The target is the PH domain of human pleckstrin-2.

Target sequence: TVVKQGYLAKQGHKRKNWKVRRFVLRKDPAFLHYYDPSKEENRPVGGFSLRGSLVSALEDNGVPTGVKGNVQGNLFKVITKDDTHYYIQASSKAERAEWIEAIKKLT

Starting nanobody (VHH), numbered sequentially along the chain: EVQLVESGGGLVQPGRSLTLSCAASGFTEPIYLAGWYRQAPGKQRELVAAILPTIPDYADSVKGRFTISRDNAKNSIYLQMNSLRPEDTALYYCAAVIRSDETLDYWGQGTQVTVSS

This is the structural model for those sequences.
């Protein structure tokens, strides 16, 4: 069941570049999937379980050394149970708060 | 009525530059995601560049050569295309998404870019 969706920028794991992705937050089971915005296909580029995950806002002075490129603020992270770090930028502080709140309800 | 109108296409030699413009009108709220797509004859339409309010993204084939930007005061979206190649030849479309209906894409009619000697 889809709880929330929208477009956010996600940092790539290998090249550390920022990519625009369509994010889809699902429940039962709690999962966050992300898709290439250039295609309306059913196969996500990636995704991860939110069970046991942590989500938090990142302020400008708390940006980790592994976060590179064009950081425009409104940054948050999700840390999965297996300790994978996802860095995501929203388009506003309000949007960031909405995503964090929605994700926290499922963790 | 919402409209997106592209301009700036044309015939250019390889290695040259063009700037595409997309004039947006009739929107009652800010554009959430804007983008440029292209379609060459016999090929599927592909995303060239997309921009959230301040964060751009590019197809690998144009990265470093093309720059997307937007001017919210003018309701305009731009694509600066440098170092043009014959394979950039296509009909270029402007597209936009608004927050009130993120499943509905607005499209322009397209502007032709032809890169040939």
């Amino acid at each position: 069941t889809v709880v929330k969706q929208g477009y956010l920028a996600k940092q790539g794991h290998k090249r550390k570049n920022w990519k625009v992705r369509r994010f889809v937050l699902r429940k039962d089971p709690a999962f966050l999937h992300y898709y290439d915005p250039s295609k309306e296909e059913n196969r996500p580029v990636g995704g991860f379980s939110l069970r046991g995950s942590l989500v938090s806002a990142l302020e400008d002075n708390g940006v980790p050394t592994g976060v590179k490129g064009n950081v425009q603020g409104n940054l948050f992270k999700v840390i999965t149970k297996d300790d994978t770090h996802y860095y995501i930028q929203a388009s506003s502080k309000a949007e960031r708060a909405e995503w964090i709140e929605a994700i926290k309800k499922l963790t | 009525e919402v409209q997106l109108v592209e301009s700036g296409g044309g015939l250019v030699q390889p290695g040259r530059s063009l700037t595409l413009s997309c004039a947006a009108s009739g929107f009652t709220e800010p554009i959430y995601l804007a983008g440029w797509y292209r379609q060459a004859p016999g090929k599927q339409r592909e995303l060239v560049a997309a921009i959230l309010p301040t964060i751009p993204d590019y197809a690998d084939s144009v990265k470093g050569r093309f720059t997307i930007s937007r001017d919210n005061a003018k309701n305009s979206i731009y694509l600066q295309m440098n170092s043009l190649r014959p394979e950039d030849t296509a009909l270029y479309y402007c597209a936009a998404v608004i927050r009130s209906d993120e499943t509905l894409d607005y499209w322009g009619q397209g502007t032709q870019v032809t890169v040939s000697s």

All structures and binding outcomes described here are computed predictions, and none comes from an experiment.

## Mutant 1: Tyr32→Asp

The binder mutation Tyr32→Asp, in CDR1, is predicted to be harmful relative to the starting design. The tyrosine rests against target Tyr7 and hydrogen-bonds to both the Tyr7 backbone and target Glu95. The mutant cannot be placed reliably, but aspartate would remove the ring and bring a negative charge near Glu95, either of which could be costly.

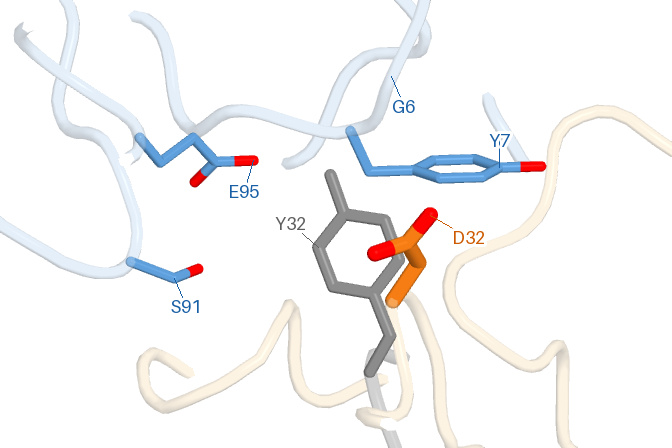
Tyr32→Asp laid onto the starting pose, with the old side chain in gray, the new one in orange and target Gly6, Tyr7, Ser91 and Glu95 in blue. These views use one predicted model apiece and draw its polar contacts as dashes; the discussion ignores those that don't recur across predictions.

## Mutant 2: Pro53→Leu

With Pro53→Leu in CDR2, the nanobody is predicted to bind worse. Proline lies against target Ser91, whereas the leucine mutant has no dependable pose. The larger side chain may fit poorly, or the loop may need proline's rigidity.

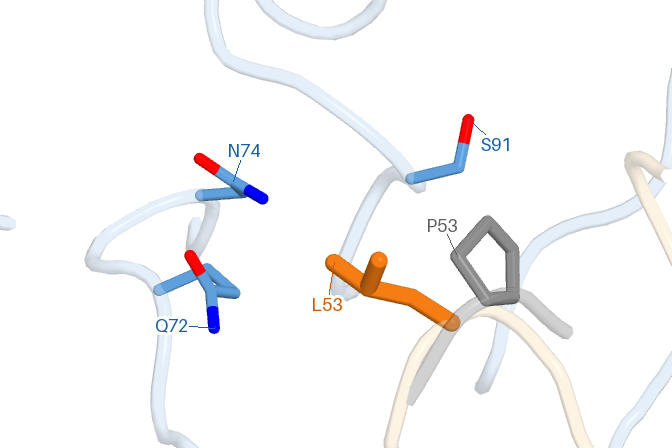
Pro53→Leu with target Gln72, Asn74 and Ser91.

## Mutant 3: Leu52→Trp

Leu52→Trp, also in CDR2, is far inferior by the score. Leucine sits against a largely hydrophobic patch formed by target Tyr7, Leu8 and Val20. The mutant's placement is uncertain, and its indole ring is plausibly too large for this space.

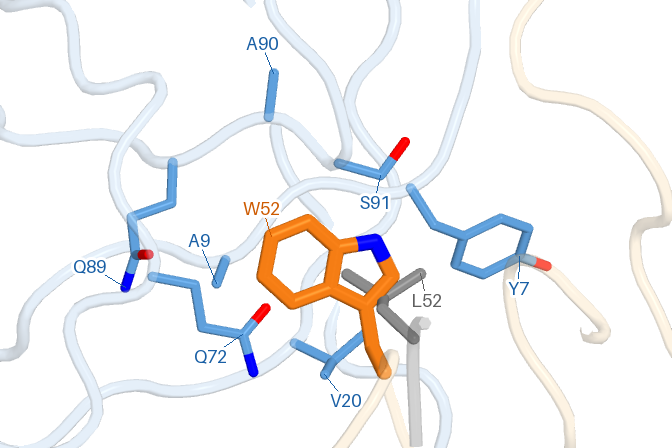
Leu52→Trp with target residues including Tyr7, Ala9, Val20 and Gln89.

## Mutant 4: Leu52→Met

The Leu52→Met mutant is predicted to bind far worse than the incumbent, still the starting design. No reliable pose shows whether methionine keeps leucine's contacts with target Tyr7, Leu8 and Val20. Because methionine is hydrophobic and similar in volume, the result suggests that leucine's branched shape matters.

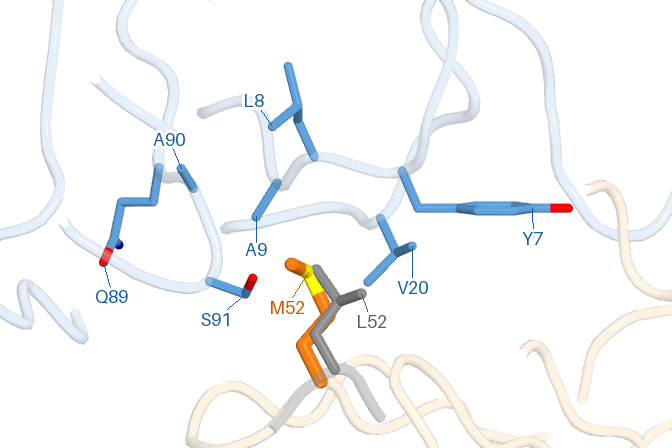
Leu52→Met with target residues including Tyr7, Leu8, Ala9 and Val20.

## Mutant 5: Pro56→Asn

Pro56→Asn in CDR2 is predicted to be very harmful. Proline only grazes target Trp18 and Asn70, and the mutant cannot be positioned with confidence, so direct contacts do not explain the loss. The proline may instead shape the loop that presents binder Ile55 and Asp57 to the target.

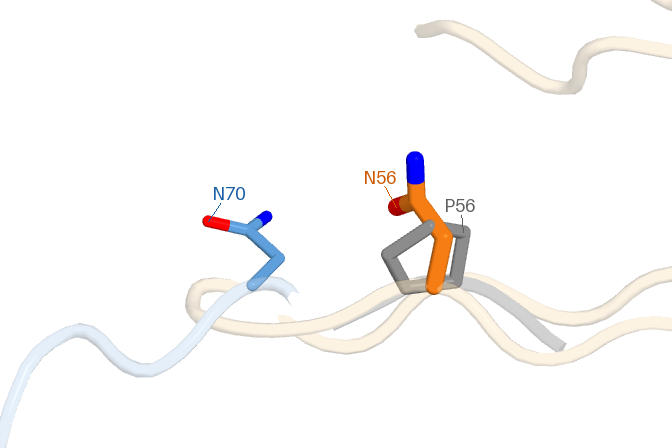
Pro56→Asn with target Asn70.

## Mutant 6: Arg99→Ser

In CDR3, Arg99→Ser gives a design that is far inferior by the score. Arginine forms a salt bridge with Glu95 on the target's helix. The new pose is uncertain, but a short, neutral serine probably cannot reach this acidic surface.

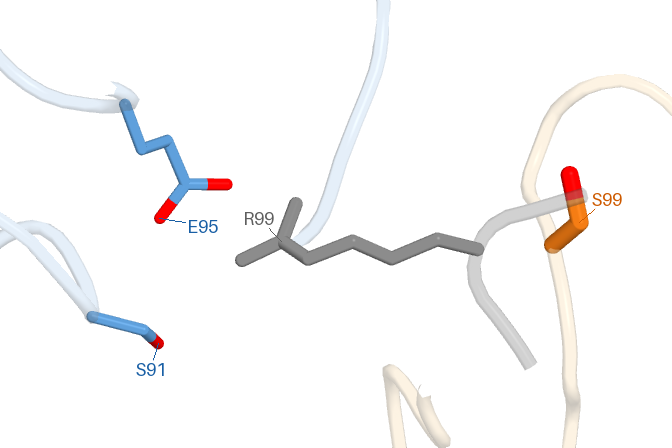
Arg99→Ser laid onto the starting pose, with target Ser91 and Glu95.

## Mutant 7: Tyr32→Arg

The nanobody carrying Tyr32→Arg is predicted to bind worse. No trustworthy pose replaces the one in which tyrosine engages target Tyr7 and Glu95. A charge complementary to Glu95 is apparently not enough, perhaps because a long, flexible arginine reproduces the hydrogen bond to the Tyr7 backbone poorly.

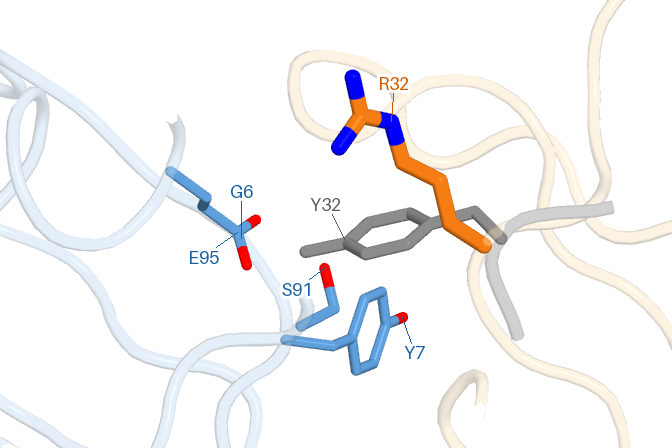
Tyr32→Arg with target Gly6, Tyr7, Ser91 and Glu95.

## Mutant 8: Tyr32→His

Tyr32→His is predicted to be helpful, and this mutant becomes the incumbent. Histidine keeps the hydrogen bonds to the target's Tyr7 backbone and Glu95, although it gives up the packing against Tyr7. Binder Arg99 now leans on target Glu95 and gains a salt bridge to Glu98, while coming close to the like-charged target Lys4. Binder Asp60 loses its salt bridge to target Arg15. The smaller ring may preserve the useful polar contacts while letting CDR3 settle against the helix.

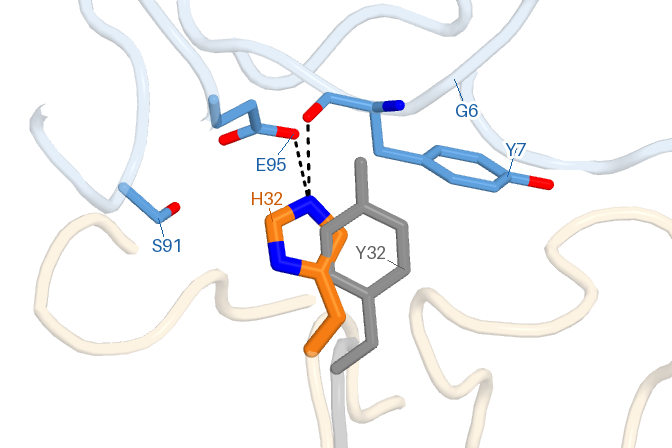
Tyr32→His with target Gly6, Tyr7, Ser91 and Glu95.

## Mutant 9: Leu52→Trp

On the His32 background, Leu52→Trp is predicted to be very harmful. Leucine here contacts target Ala9 as well as Tyr7, Leu8 and Val20, while the tryptophan mutant again lacks a reliable pose. The smaller residue at binder position 32 does not appear to make room for it.

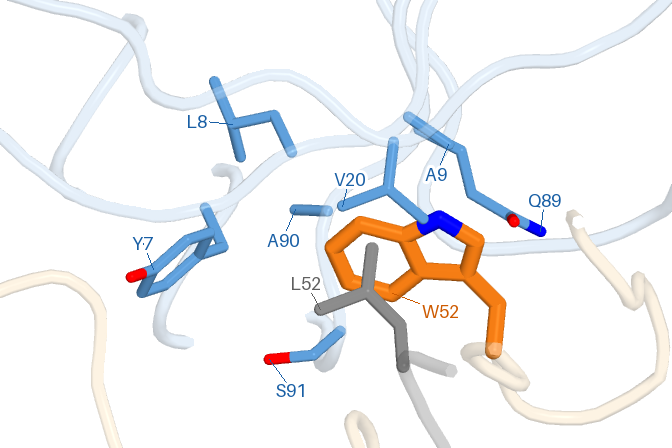
Leu52→Trp with target residues including Tyr7, Leu8, Ala9 and Val20.

## Mutant 10: Glu102→Pro

The CDR3 mutant Glu102→Pro is superior by the score, and Pro102 is carried forward with His32. Glutamate lies against target Tyr7, hydrogen-bonds to that residue's backbone and uses its own backbone to bond with target Lys39, but it also sits near the negative target Glu95. Proline trades these contacts for packing against target Gln5 and Gly6, and binder Arg99 is no longer close to target Lys4. Reduced charge repulsion and a stiffer loop may together outweigh the lost hydrogen bonds.

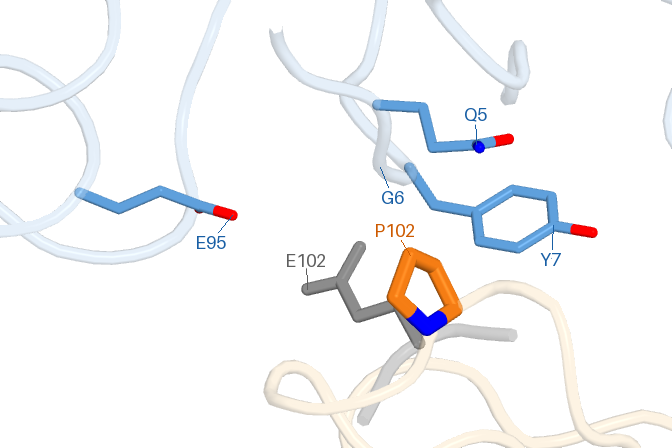
Glu102→Pro with target Gln5, Gly6, Tyr7 and Glu95.

## Mutant 11: Asp57→Glu

With Asp57→Glu in CDR2, the design is predicted to bind worse. Both residues touch target Lys19 and Val20 and hydrogen-bond to the Val20 backbone, but the salt bridge moves from target Lys19 to Arg21. The extra methylene seems to carry the carboxylate beyond its most favorable position.

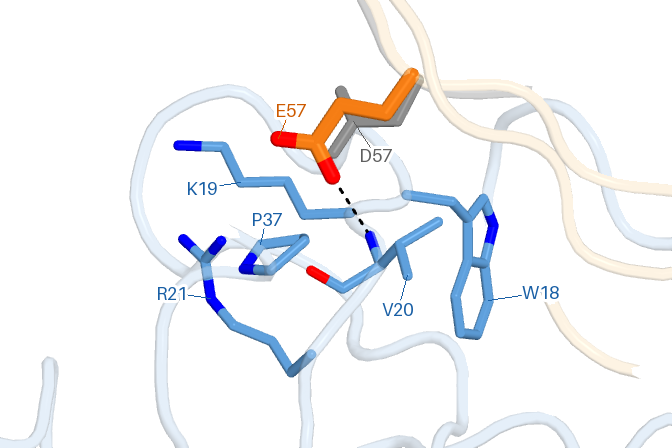
Asp57→Glu with target Trp18, Lys19, Val20, Arg21 and Pro37.

## Mutant 12: Arg99→His

Arg99→His is predicted to be harmless but brings no clear gain, so the incumbent keeps arginine. Histidine still rests on target Glu95 and replaces the salt bridge to target Glu98 with a hydrogen bond. Elsewhere, binder Thr103 gains contact with target Gln5, and binder Lys63 is no longer near the like-charged target Lys19. Taken with the serine result on the starting design, this suggests that reaching the helix with a polar group matters more than carrying a full charge.

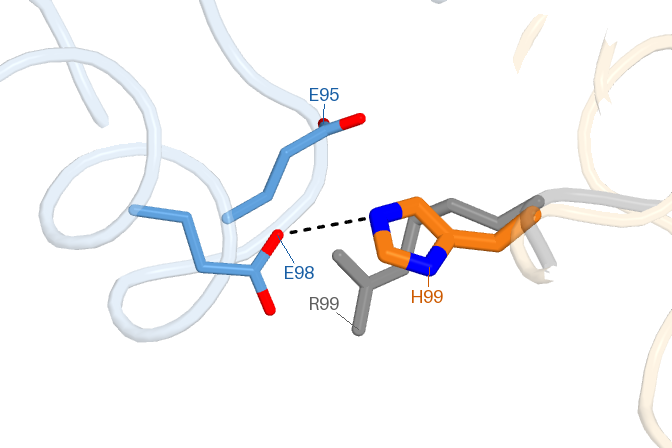
Arg99→His with target Glu95 and Glu98.

## Mutant 13: Leu52→Tyr

By the score, Leu52→Tyr is far inferior to the incumbent. Leucine's fit against target Tyr7, Leu8, Ala9 and Val20 gives way to an uncertain pose. Like tryptophan and methionine, tyrosine is longer than leucine and differently shaped, which points to a site with little geometric tolerance.

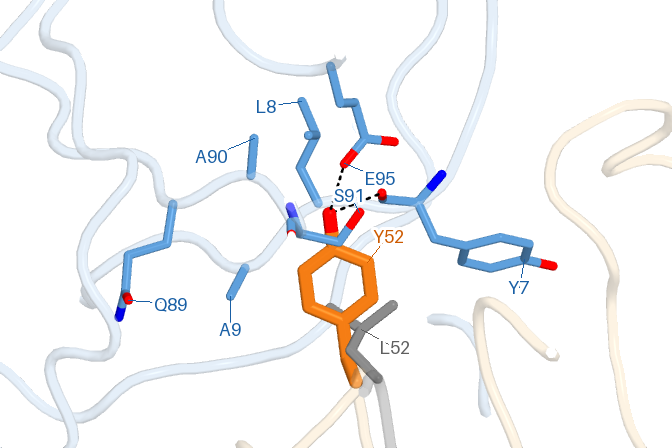
Leu52→Tyr with target residues including Tyr7, Leu8, Ala9 and Gln89.

## Mutant 14: Pro102→Met

Pro102→Met is predicted to be harmful. Packing shifts from target Gln5 and Gly6 to Gly6 and Tyr7, and binder His32 also comes to rest against Tyr7. These contacts do not obviously account for the decline, which may reflect the loss of proline's restraint on CDR3.

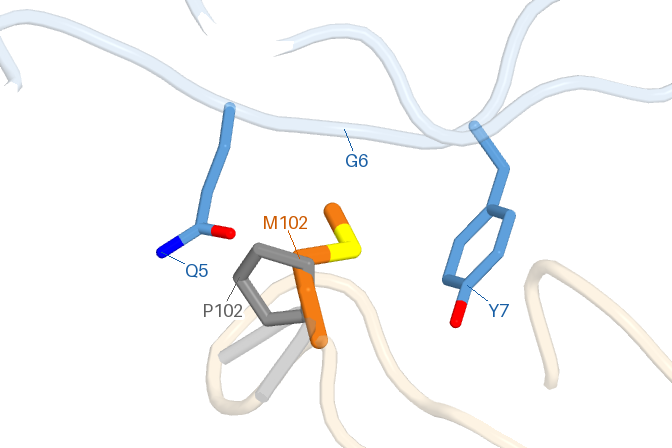
Pro102→Met with target Gln5, Gly6 and Tyr7.

## Mutant 15: Pro102→Lys

The Pro102→Lys mutant is predicted to bind far worse. Lysine loses proline's contacts with target Gln5 and Gly6 and merely brushes Tyr7. Binder Arg99 loses its salt bridge to target Glu98, although binder Asp60 regains one with target Arg15. A flexible, charged residue here probably unsettles CDR3 more than the recovered ion pair can offset.

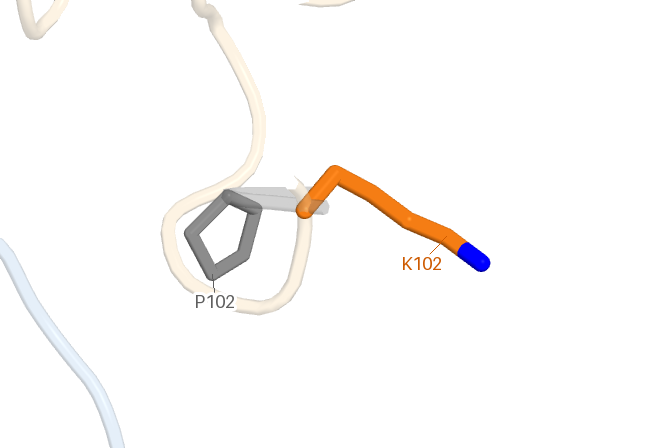
Pro102→Lys with the old binder laid onto the new pose and no target residue near enough to draw.

## Mutant 16: Asp105→Trp

With Asp105→Trp in CDR3, the nanobody is predicted to bind better, and Trp105 joins His32 and Pro102 in the incumbent. Aspartate makes no consistent contact with the target, whereas tryptophan hydrogen-bonds to target Tyr7 and lies against both Tyr7 and Pro37. The gain likely comes from the indole, whose broad nonpolar face and NH donor extend the interface.

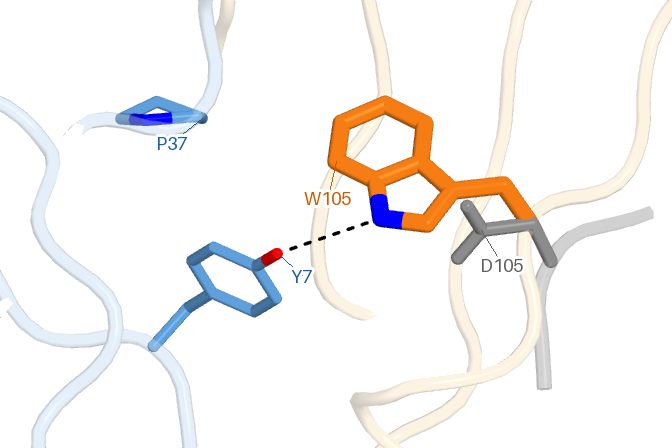
Asp105→Trp with target Tyr7 and Pro37.

## Mutant 17: His32→Tyr

The reversion His32→Tyr is inferior by the score, so histidine stays. In the incumbent, histidine hydrogen-bonds to the backbone of target Tyr7. Tyrosine keeps that bond, adds one to target Glu95 and presses against Gly6 and Tyr7. Binder Pro102 gains a backbone hydrogen bond to target Tyr7 but loses contact with Gly6, and binder Leu52 parts from target Ala9. The larger ring may make its extra contacts at the expense of neighboring packing.

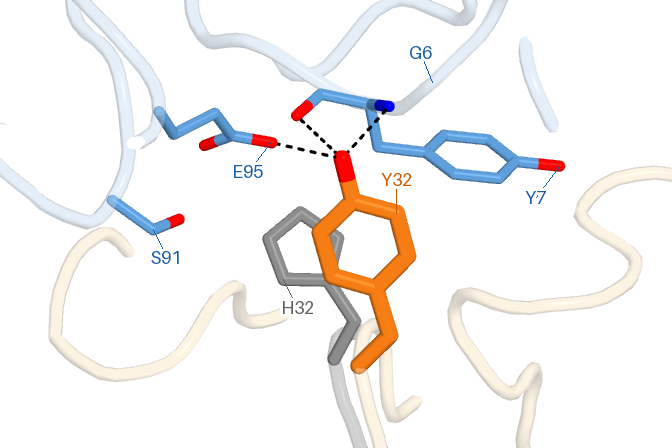
His32→Tyr with target Gly6, Tyr7, Ser91 and Glu95.

## Design preferences

The best design of the series is mutant 16, which carries Tyr32→His + Glu102→Pro + Asp105→Trp. It is predicted to bind far better than the starting design, and its interface is modelled with moderate confidence.

Final sequence: EVQLVESGGGLVQPGRSLTLSCAASGFTEPIHLAGWYRQAPGKQRELVAAILPTIPDYADSVKGRFTISRDNAKNSIYLQMNSLRPEDTALYYCAAVIRSDPTLWYWGQGTQVTVSS

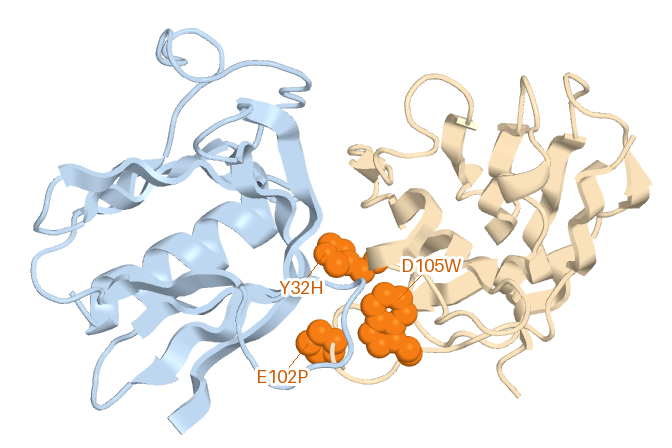
The final complex, with the target in pale blue, the binder in pale orange and the side chains of His32, Pro102 and Trp105 as orange spheres.

The predictions favor a binder that surrounds target Tyr7 and its strand. Histidine is preferred at binder position 32 for bonding to the strand's backbone, proline at 102 for lying along target Gln5 to Tyr7, and tryptophan at 105 for spanning target Tyr7 and Pro37. Binder Leu33 and Val97 also contact Tyr7, though neither is varied here.

In CDR2, the predictions favor leucine at 52 against target Tyr7, Leu8, Ala9 and Val20, prolines at 53 and 56, and a short aspartate at 57 paired with target Lys19. At binder position 99 they favor a polar side chain, arginine or histidine, long enough to reach target Glu95 and Glu98.

The binder changes they disfavor are aromatic residues or methionine at 52, aspartate or arginine at 32, the longer glutamate at 57, serine at 99, and flexible residues in place of the loop prolines. Across the series, close fit and well-restrained loops appear to matter more to predicted binding than simply adding contacts.